# Recognition of an Imm33 domain-containing protein by a nanobody

The target was an immunity protein Imm33 domain-containing protein from Actinomycetes.

Target sequence: MEFIPNAGACLATLNVINRTGVVRWMVRVPSQMPADNGWQIMSHLDTTEYLNDLANWQIVDFNDLCAIEPALIGIWDMPVGSDLQIVRDDRIRIFDTPTGREIPVEAWYVPPDKRA

Starting nanobody, numbered sequentially along the chain: QVQLQESGGGLVQPGGSLRLSCAASGFTISDYIMSWVRQAPGEGREWVSSISHGIDLTYYADSVKGRFTIARDNVKNTLYLLMDSLKSDDTAVYYCARIDFGLGSVRESWGQGTQVTVSS

Folding the sequences together gives this model.
Amino acid sequence: MEFIPNAGACLATLNVINRTGVVRWMVRVPSQMPADNGWQIMSHLDTTEYLNDLANWQIVDFNDLCAIEPALIGIWDMPVGSDLQIVRDDRIRIFDTPTGREIPVEAWYVPPDKRA
Amino acid sequence: QVQLQESGGGLVQPGGSLRLSCAASGFTISDYIMSWVRQAPGEGREWVSSISHGIDLTYYADSVKGRFTIARDNVKNTLYLLMDSLKSDDTAVYYCARIDFGLGSVRESWGQGTQVTVSS
């Protein structure tokens, strides 16, 4: 399913892809390739040691991850350098990791899909 | 019990340097997002710098980029802020903070702060 036109590919840990863990931590870094959107998607189970092992990462379609965790749709267009956490209490909340400040829903990306 | 204790503040001339320390106990510093936040007299708290857990990404407010360096010593369980080229606008109480992003909550722990005064 395509939630976001031309969203490209990203990196995600196996705990995210296999649904062993819940998506928790997302970082957007500069990309060397046009197809790579720069997002790195990590789960709440991913320790430092786990993240430092390249075998635990895969390149995946960003839209496929949006099917796993729909909150990822909202972060799509946040700039390179973004470092974000998902916290789920009575609703889904997205926080800027460095400052601990919540990203207001008004700043979340909304797909253009209802026009297309 | 989570404790954070800042030190290393003081009086310094413009252009001077200081190193702030934050000794942590009751938790392992490398497992959490650690931050420096400052508050000038009569103003709100201003985020200064953070260091991520896991992959050691560092972040700086635009006002301090190129002048301040955040660092972590995991053996001593201590967070540092290396401040160079200090300006009068850097005068503030500097707090060390831990941010705990849990599954259903966000919790912050703060130190007592250390005063930095840049006088010309």
């Amino acid at each position: 399913m395509e939630f976001i036109p031309n969203a490209g590919a990203c990196l995600a840990t196996l705990n995210v892809i296999n649904r062993t863990g819940v998506v928790r931590w997302m970082v957007r870094v500069p990309s060397q390739m046009p197809a790579d959107n720069g997002w790195q998607i990590m789960s709440h189970l991913d320790t430092t040691e786990y993240l430092n092992d390249l075998a635990n990462w895969q390149i995946v379609d960003f839209n496929d991850l949006c099917a796993i965790e729909p909150a990822l749709i909202g972060i799509w267009d946040m700039p390179v350098g973004s470092d974000l956490q998902i916290v789920r209490d009575d609703r889904i909340r997205i926080f800027d990791t460095p400052t601990g400040r919540e990203i207001p829903v008004e700043a979340w990306y909304v797909p253009p899909d209802k026009r297309a | 019990q989570v404790q954070l204790q800042e030190s290393g503040g003081g009086l310094v001339q413009p252009g001077g340097s200081l190193r702030l320390s934050c000794a942590a106990s009751g938790f392992t510093i490398s497992d959490y997002i650690m931050s420096w936040v400052r508050q000038a007299p009569g103003e709100g708290r201003e985020w200064v710098s953070s260091i991520s857990h896991g992959i050691d990404l560092t972040y700086y407010a635009d006002s301090v980029k190129g002048r301040f360096t955040i660092a972590r010593d995991n053996v001593k369980n201590t967070l540092y802020l290396l401040m160079d080229s200090l300006k009068s606008d850097d005068t503030a109480v500097y707090y060390c903070a831990r941010i705990d992003f849990g599954l259903g909550s966000v919790r912050e722990s703060w130190g007592q702060g250390t005063q930095v005064t840049v006088s010309s």

Nothing was measured in a laboratory; every structure and every outcome was a computed prediction.

## Design 1

With Leu57 to Arg and Val106 to Tyr, the binder's predicted affinity fell far below that of the starting design. Leu57 had rested against target Val27, and Val106 against target Val87 and Phe95. The variant could not be placed reliably. Charge or extra bulk may have disturbed these nonpolar contacts, and neither substitution was kept.

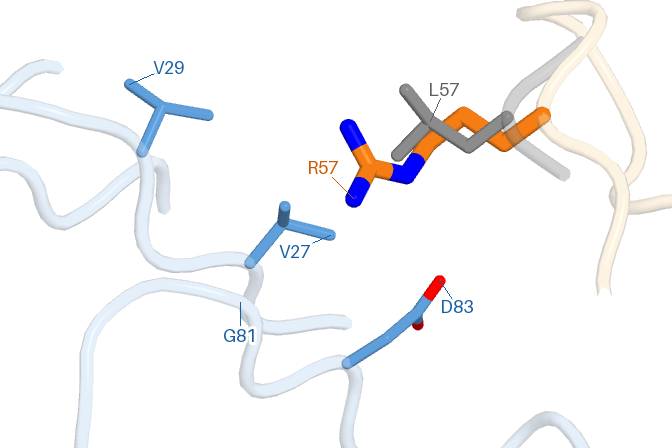
Binder Leu57 to Arg, with the old side chain gray, the new one orange, and target Val27, Val29, Gly81 and Asp83 blue. In every panel, a dashed line is a polar contact in that particular model; the discussion ignores those that don't recur across predictions.

## Design 2

Taken on its own, Gly104 to Tyr appeared to favor binding in the prediction. This CDR3 glycine had only grazed target Val87, Arg88 and Asp89. Tyrosine lay against Arg88, whose long side chain and flat guanidinium group plausibly suited an aromatic ring. Although binder Leu57 lost contact with target Val27, Tyr104 was carried forward.

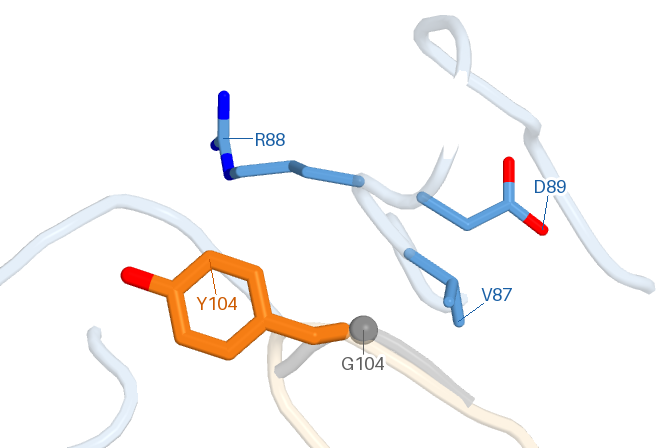
Binder Gly104 to Tyr beside target Val87, Arg88 and Asp89.

## Design 3

Predicted affinity after Phe101 to Ile and Tyr104 to Arg stood far below that of the best design so far. Binder Phe101 had nestled among target Gln85, Phe95 and Thr97. No dependable complex emerged, so the cause remained open: losing that ring, bringing positive charge toward target Arg88, or both.

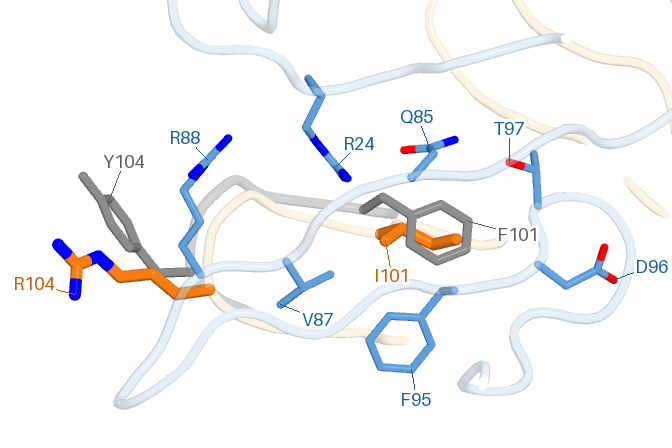
Binder Phe101 to Ile and Tyr104 to Arg, with target Gln85, Arg88, Phe95 and Thr97.

## Design 4

As for Tyr59 to Val and Ser105 to Ile, the binder ended up with much weaker predicted binding. Tyr59, in CDR2, had hydrogen-bonded to target Asp83 and leaned on Pro98, while Ser105 had merely brushed target Val87. The new arrangement was uncertain. Losing the tyrosine seemed the likelier cause, though the pair did not isolate it.

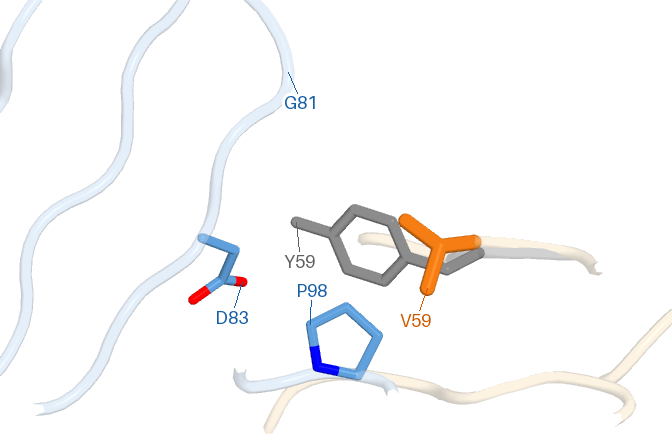
Binder Tyr59 to Val, laid onto the earlier design's pose, with target Gly81, Asp83 and Pro98.

## Design 5

Tyr104 to Trp was predicted to give looser binding than the best design so far. Tyrosine's close contact with target Arg88 gave way to glancing contacts with Val87, Arg88 and Asp89. Aromatic character alone was apparently insufficient, perhaps because the larger indole could not settle where the single ring had.

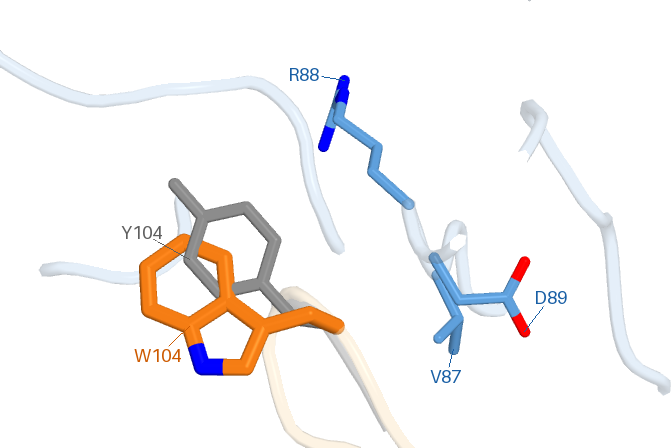
Binder Tyr104 to Trp near target Val87, Arg88 and Asp89.

## Design 6

Compared with the best design so far, the binder carrying Ile33 to Ser and Gly54 to Leu showed a gain in predicted affinity. In CDR1, serine gave up most of isoleucine's contact with target Thr97. In CDR2, where glycine had scarcely reached the target, Leu54 met target Trp25 and Leu51, and its backbone hydrogen-bonded to Thr48. Covering this hydrophobic patch may have outweighed the lost contact, but the substitutions were not tested separately. Both were carried forward.

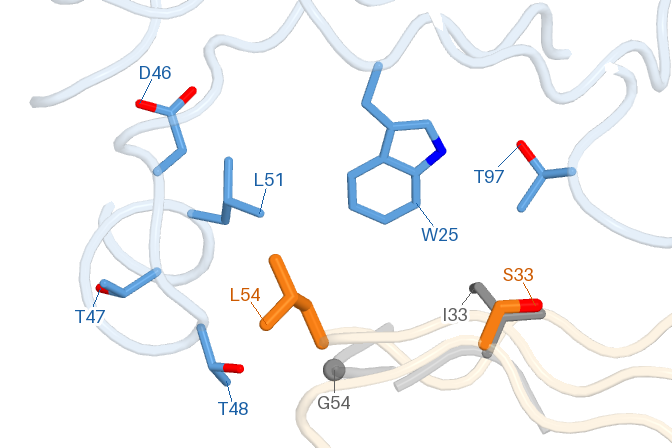
Binder Gly54 to Leu and Ile33 to Ser, with target Trp25, Thr48, Leu51 and Thr97.

## Design 7

When the binder carried Phe101 to Leu, its computed affinity fell steeply. Phenylalanine had touched target Gln85, Phe95, Thr97 and Gly100; leucine retained only Phe95 and the backbone hydrogen bond to target Arg24. Other contacts shifted, with binder His53 and Ile55 leaving target Trp25. The site seemed to require a broad, flat ring as well as hydrophobicity.

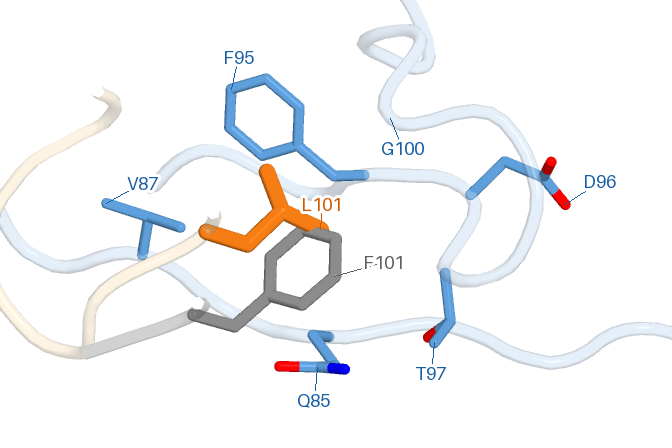
Binder Phe101 to Leu among target Gln85, Phe95, Thr97 and Gly100.

## Design 8

By itself, Tyr104 to Asp appeared to disfavor binding in the prediction. Aspartate lost the ring's contact with target Arg88 and formed no salt bridge in exchange. Its short reach, or the neighboring negative charge of target Asp89, may have prevented pairing.

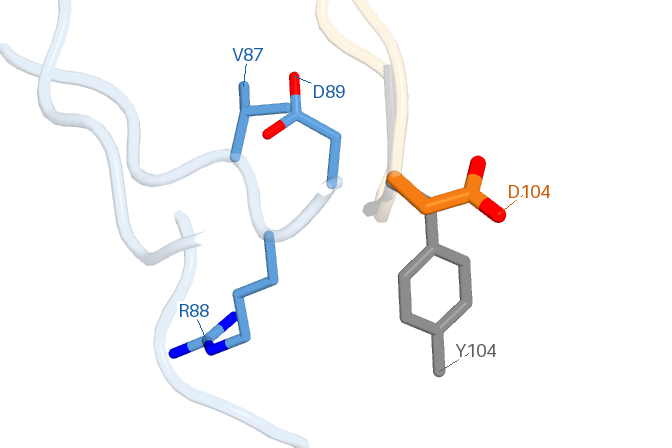
Binder Tyr104 to Asp beside target Val87, Arg88 and Asp89.

## Design 9

Modelled affinity after Tyr59 to Glu stood far below that of the best design so far. Glutamate still touched target Pro98, but the hydrogen bond to target Asp83 was gone and two carboxylates now lay close together. An attraction had probably become a repulsion.

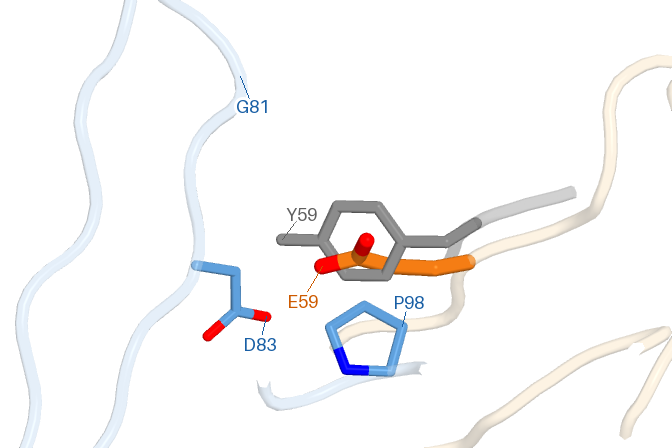
Binder Tyr59 to Glu with target Gly81, Asp83 and Pro98.

## Design 10

With Ser52 to Ala and Tyr59 to Leu, predicted binding ended up far worse. Ser52 had made only marginal contact with target Trp25 and Asp83. No trustworthy placement was found for the variant, but leucine could not supply tyrosine's hydrogen bond to Asp83, a plausible source of the loss.

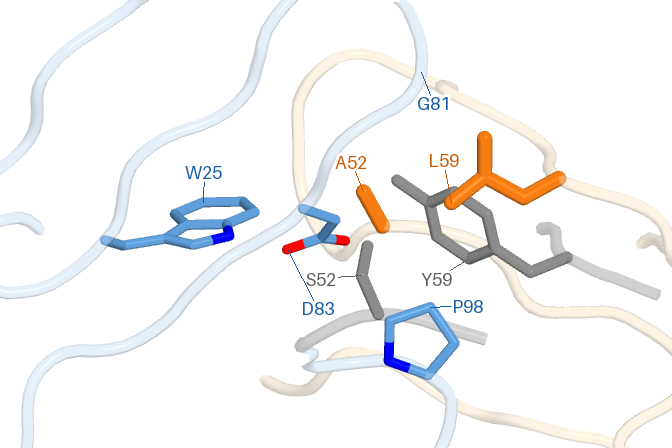
Binder Tyr59 to Leu and Ser52 to Ala, with target Trp25, Asp83 and Pro98.

## Design 11

Leu54 to Ile together with Gly102 to Ser was predicted to loosen binding. Isoleucine kept target Trp25 but lost Leu51 and the backbone hydrogen bond to Thr48. Binder Ser102, like the glycine, only skimmed the target. Branching nearer the backbone may have spoiled the fit at position 54, although losing a flexible CDR3 glycine could also have mattered.

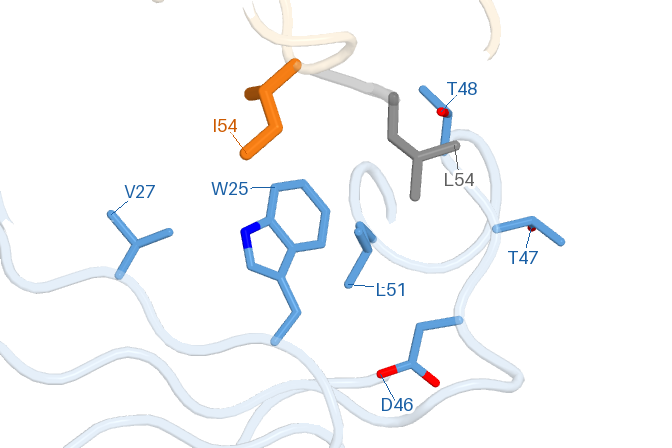
Binder Leu54 to Ile near target Trp25, Thr48 and Leu51.

## Design 12

Relative to the best design so far, the binder carrying His53 to Asp and Tyr104 to Asp showed a loss of predicted affinity. Position 53 exchanged contact with target Trp25 for a salt bridge to Arg24, position 104 drew away from target Arg88, and binder Ser35 lost a hydrogen bond to target Pro98. The new ion pair did not rescue Asp104, already unfavorable alone.

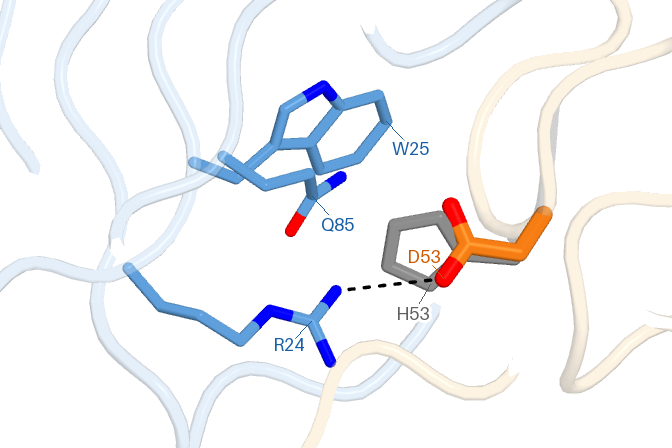
Binder His53 to Asp with target Arg24, Trp25 and Gln85.

## Design 13

Once the binder carried Phe101 to His and Val106 to Met, its expected affinity dropped sharply. Both original residues had touched target Phe95, and their replacements could not be positioned with confidence. A smaller, more polar ring and a longer chain may have matched this largely nonpolar surface poorly.

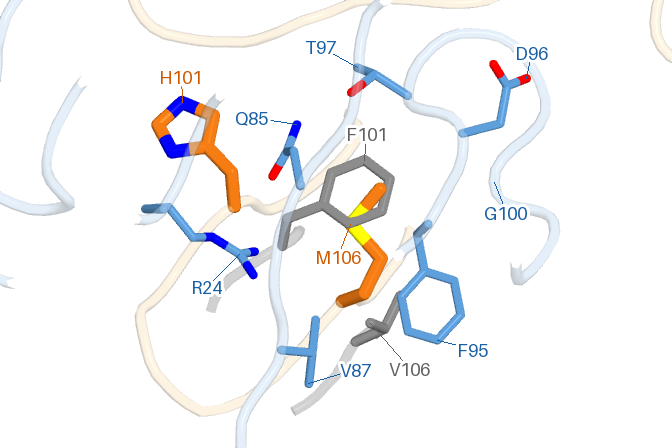
Binder Phe101 to His and Val106 to Met, with target Gln85, Val87, Phe95 and Thr97.

## Design 14

Taken together, Ser33 to Val and Leu103 to Phe appeared to favor binding in the prediction. Valine restored close contact with target Thr97. Phe103 kept the backbone hydrogen bond to target Arg88 and the contact with His44, while trading target Val22 for packing against Arg88. Binder Tyr104 eased off that arginine, and binder Ile99 reached target Gly100. Either new side chain could have improved the fit, and both were carried forward.

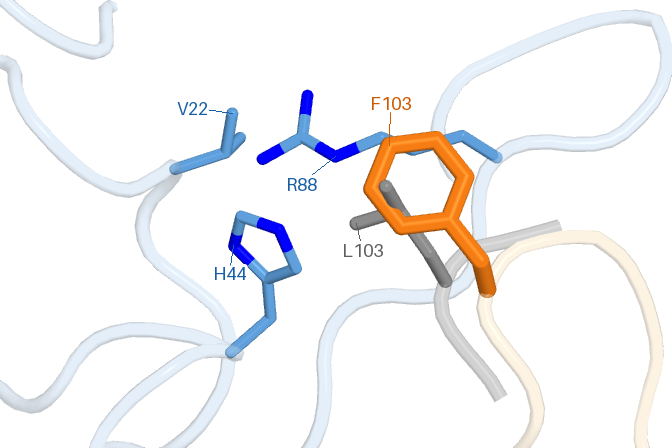
Binder Leu103 to Phe beside target Val22, His44 and Arg88.

## Design 15

Predicted affinity after Ser35 to Ala and Tyr104 to Phe stood about level with that of the best design so far. Alanine removed a hydrogen bond to the backbone of target Pro98, while either ring at 104 now only brushed target Val87, Arg88 and Asp89. Both hydroxyls seemed dispensable here, but neither substitution was kept.

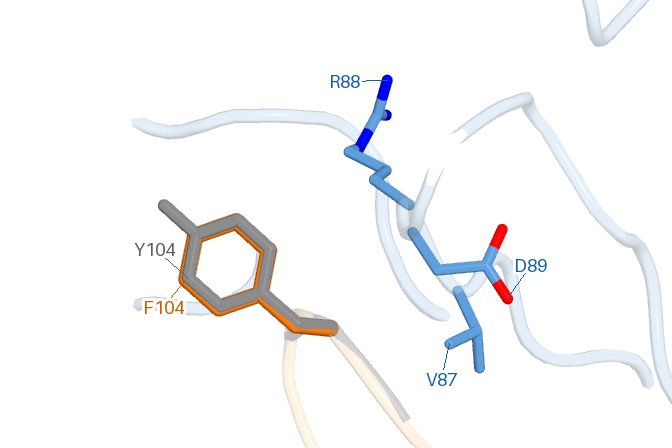
Binder Tyr104 to Phe near target Val87, Arg88 and Asp89.

## Design 16

As for Tyr59 to Phe and Phe101 to Glu, the binder ended up with far poorer computed binding, and its position on the target was unresolved. One substitution removed the hydroxyl that bonded to target Asp83; the other replaced the ring beside target Phe95 with a charge. Either could have been costly.

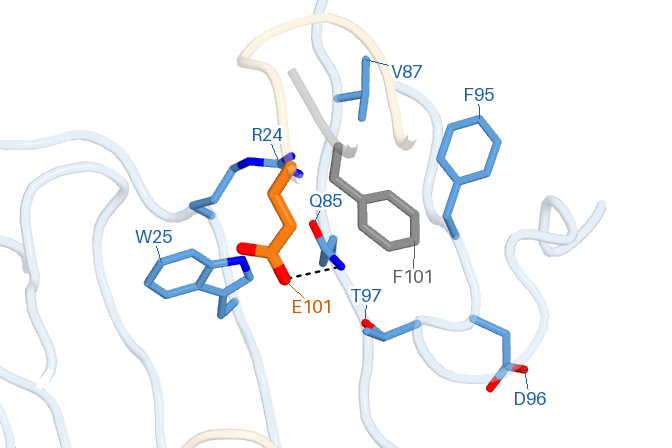
Binder Phe101 to Glu with target Arg24, Gln85, Phe95 and Thr97.

## Design 17

His53 to Arg with Phe103 to Asp was predicted to bind more loosely than the best design so far. Arg53 stayed against target Trp25 and added a hydrogen bond to the backbone of Asp46. Asp103 kept its backbone bond and gained a salt bridge to target Arg24, but no longer lay against His44 and Arg88. Binder Leu54, Ile55 and Ile99 also lost contacts. The polar gains apparently did not repay these losses.

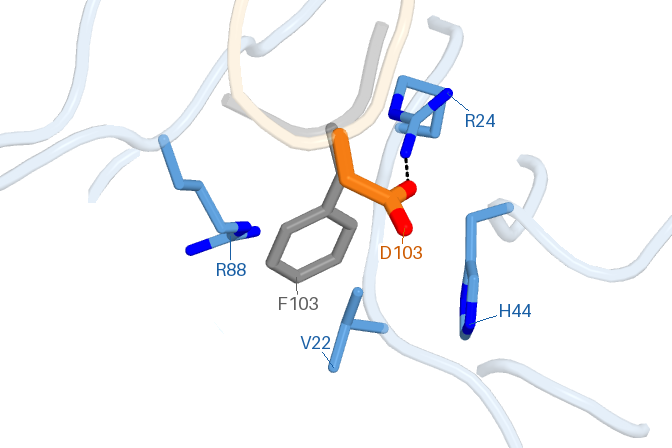
Binder Phe103 to Asp among target Val22, Arg24, His44 and Arg88.

## Design 18

Compared with the best design so far, the binder carrying Phe103 to Leu showed essentially no change in predicted affinity. Leucine preserved contact with target His44 and the backbone bond to Arg88, and binder Tyr104 moved back against that arginine. This reversion suggested that Val33 had supplied most of the gain in design 14. Phe103 was retained.

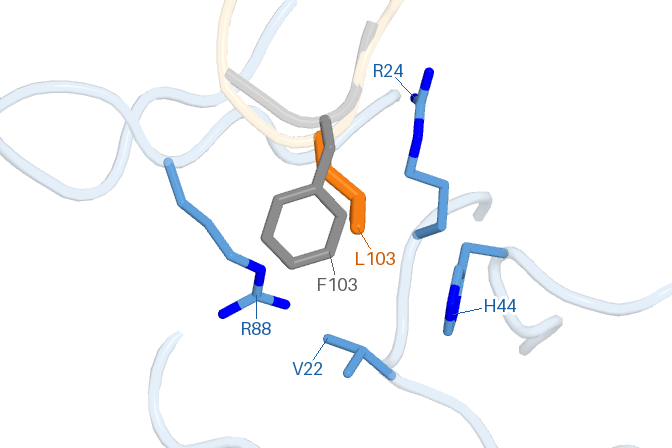
Binder Phe103 to Leu with target Val22, Arg24, His44 and Arg88.

## Design 19

With Phe101 to Gly, the binder's predicted affinity fell drastically, and no reliable complex was obtained. Removing the side chain presumably emptied the site formed by target Gln85, Phe95, Thr97 and Gly100, and may also have loosened CDR3.

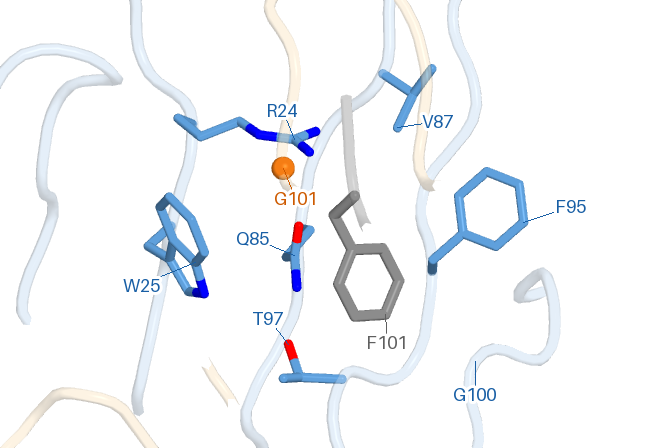
Binder Phe101 to Gly among target Gln85, Phe95, Thr97 and Gly100.

## The final design and the target's preferences

Design 14 was the best overall, with a confidently modelled interface and much stronger predicted binding than the start. Its net substitutions were Ile33 to Val, Gly54 to Leu, Leu103 to Phe and Gly104 to Tyr.

Final sequence: QVQLQESGGGLVQPGGSLRLSCAASGFTISDYVMSWVRQAPGEGREWVSSISHLIDLTYYADSVKGRFTIARDNVKNTLYLLMDSLKSDDTAVYYCARIDFGFYSVRESWGQGTQVTVSS

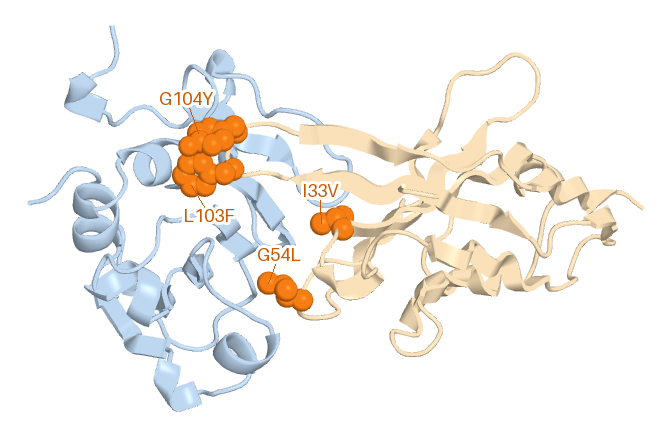
The final complex, with the target pale blue, the binder pale orange and side chains that differ from the start as orange spheres.

Above all, the predictions favored keeping binder Phe101, a flat nonpolar ring beside target Phe95, and binder Tyr59, which combined a hydrogen bond to target Asp83 with contact to Pro98. Every design that replaced either fared far worse. Binder Trp47 and Ser50 also held target Pro98 but were never varied, and the nonpolar Leu57 and Val106 were changed only in unfavorable pairs.

Around this core, the predictions favored closely fitting, uncharged binder side chains: valine at 33 against target Thr97, leucine at 54 over target Trp25 and Leu51, leucine or phenylalanine at 103 by target His44, and a single aromatic ring at 104 near target Arg88. They disfavored an acid facing target Asp83, tryptophan or aspartate at binder position 104, and designs that traded packing for a salt bridge to target Arg24.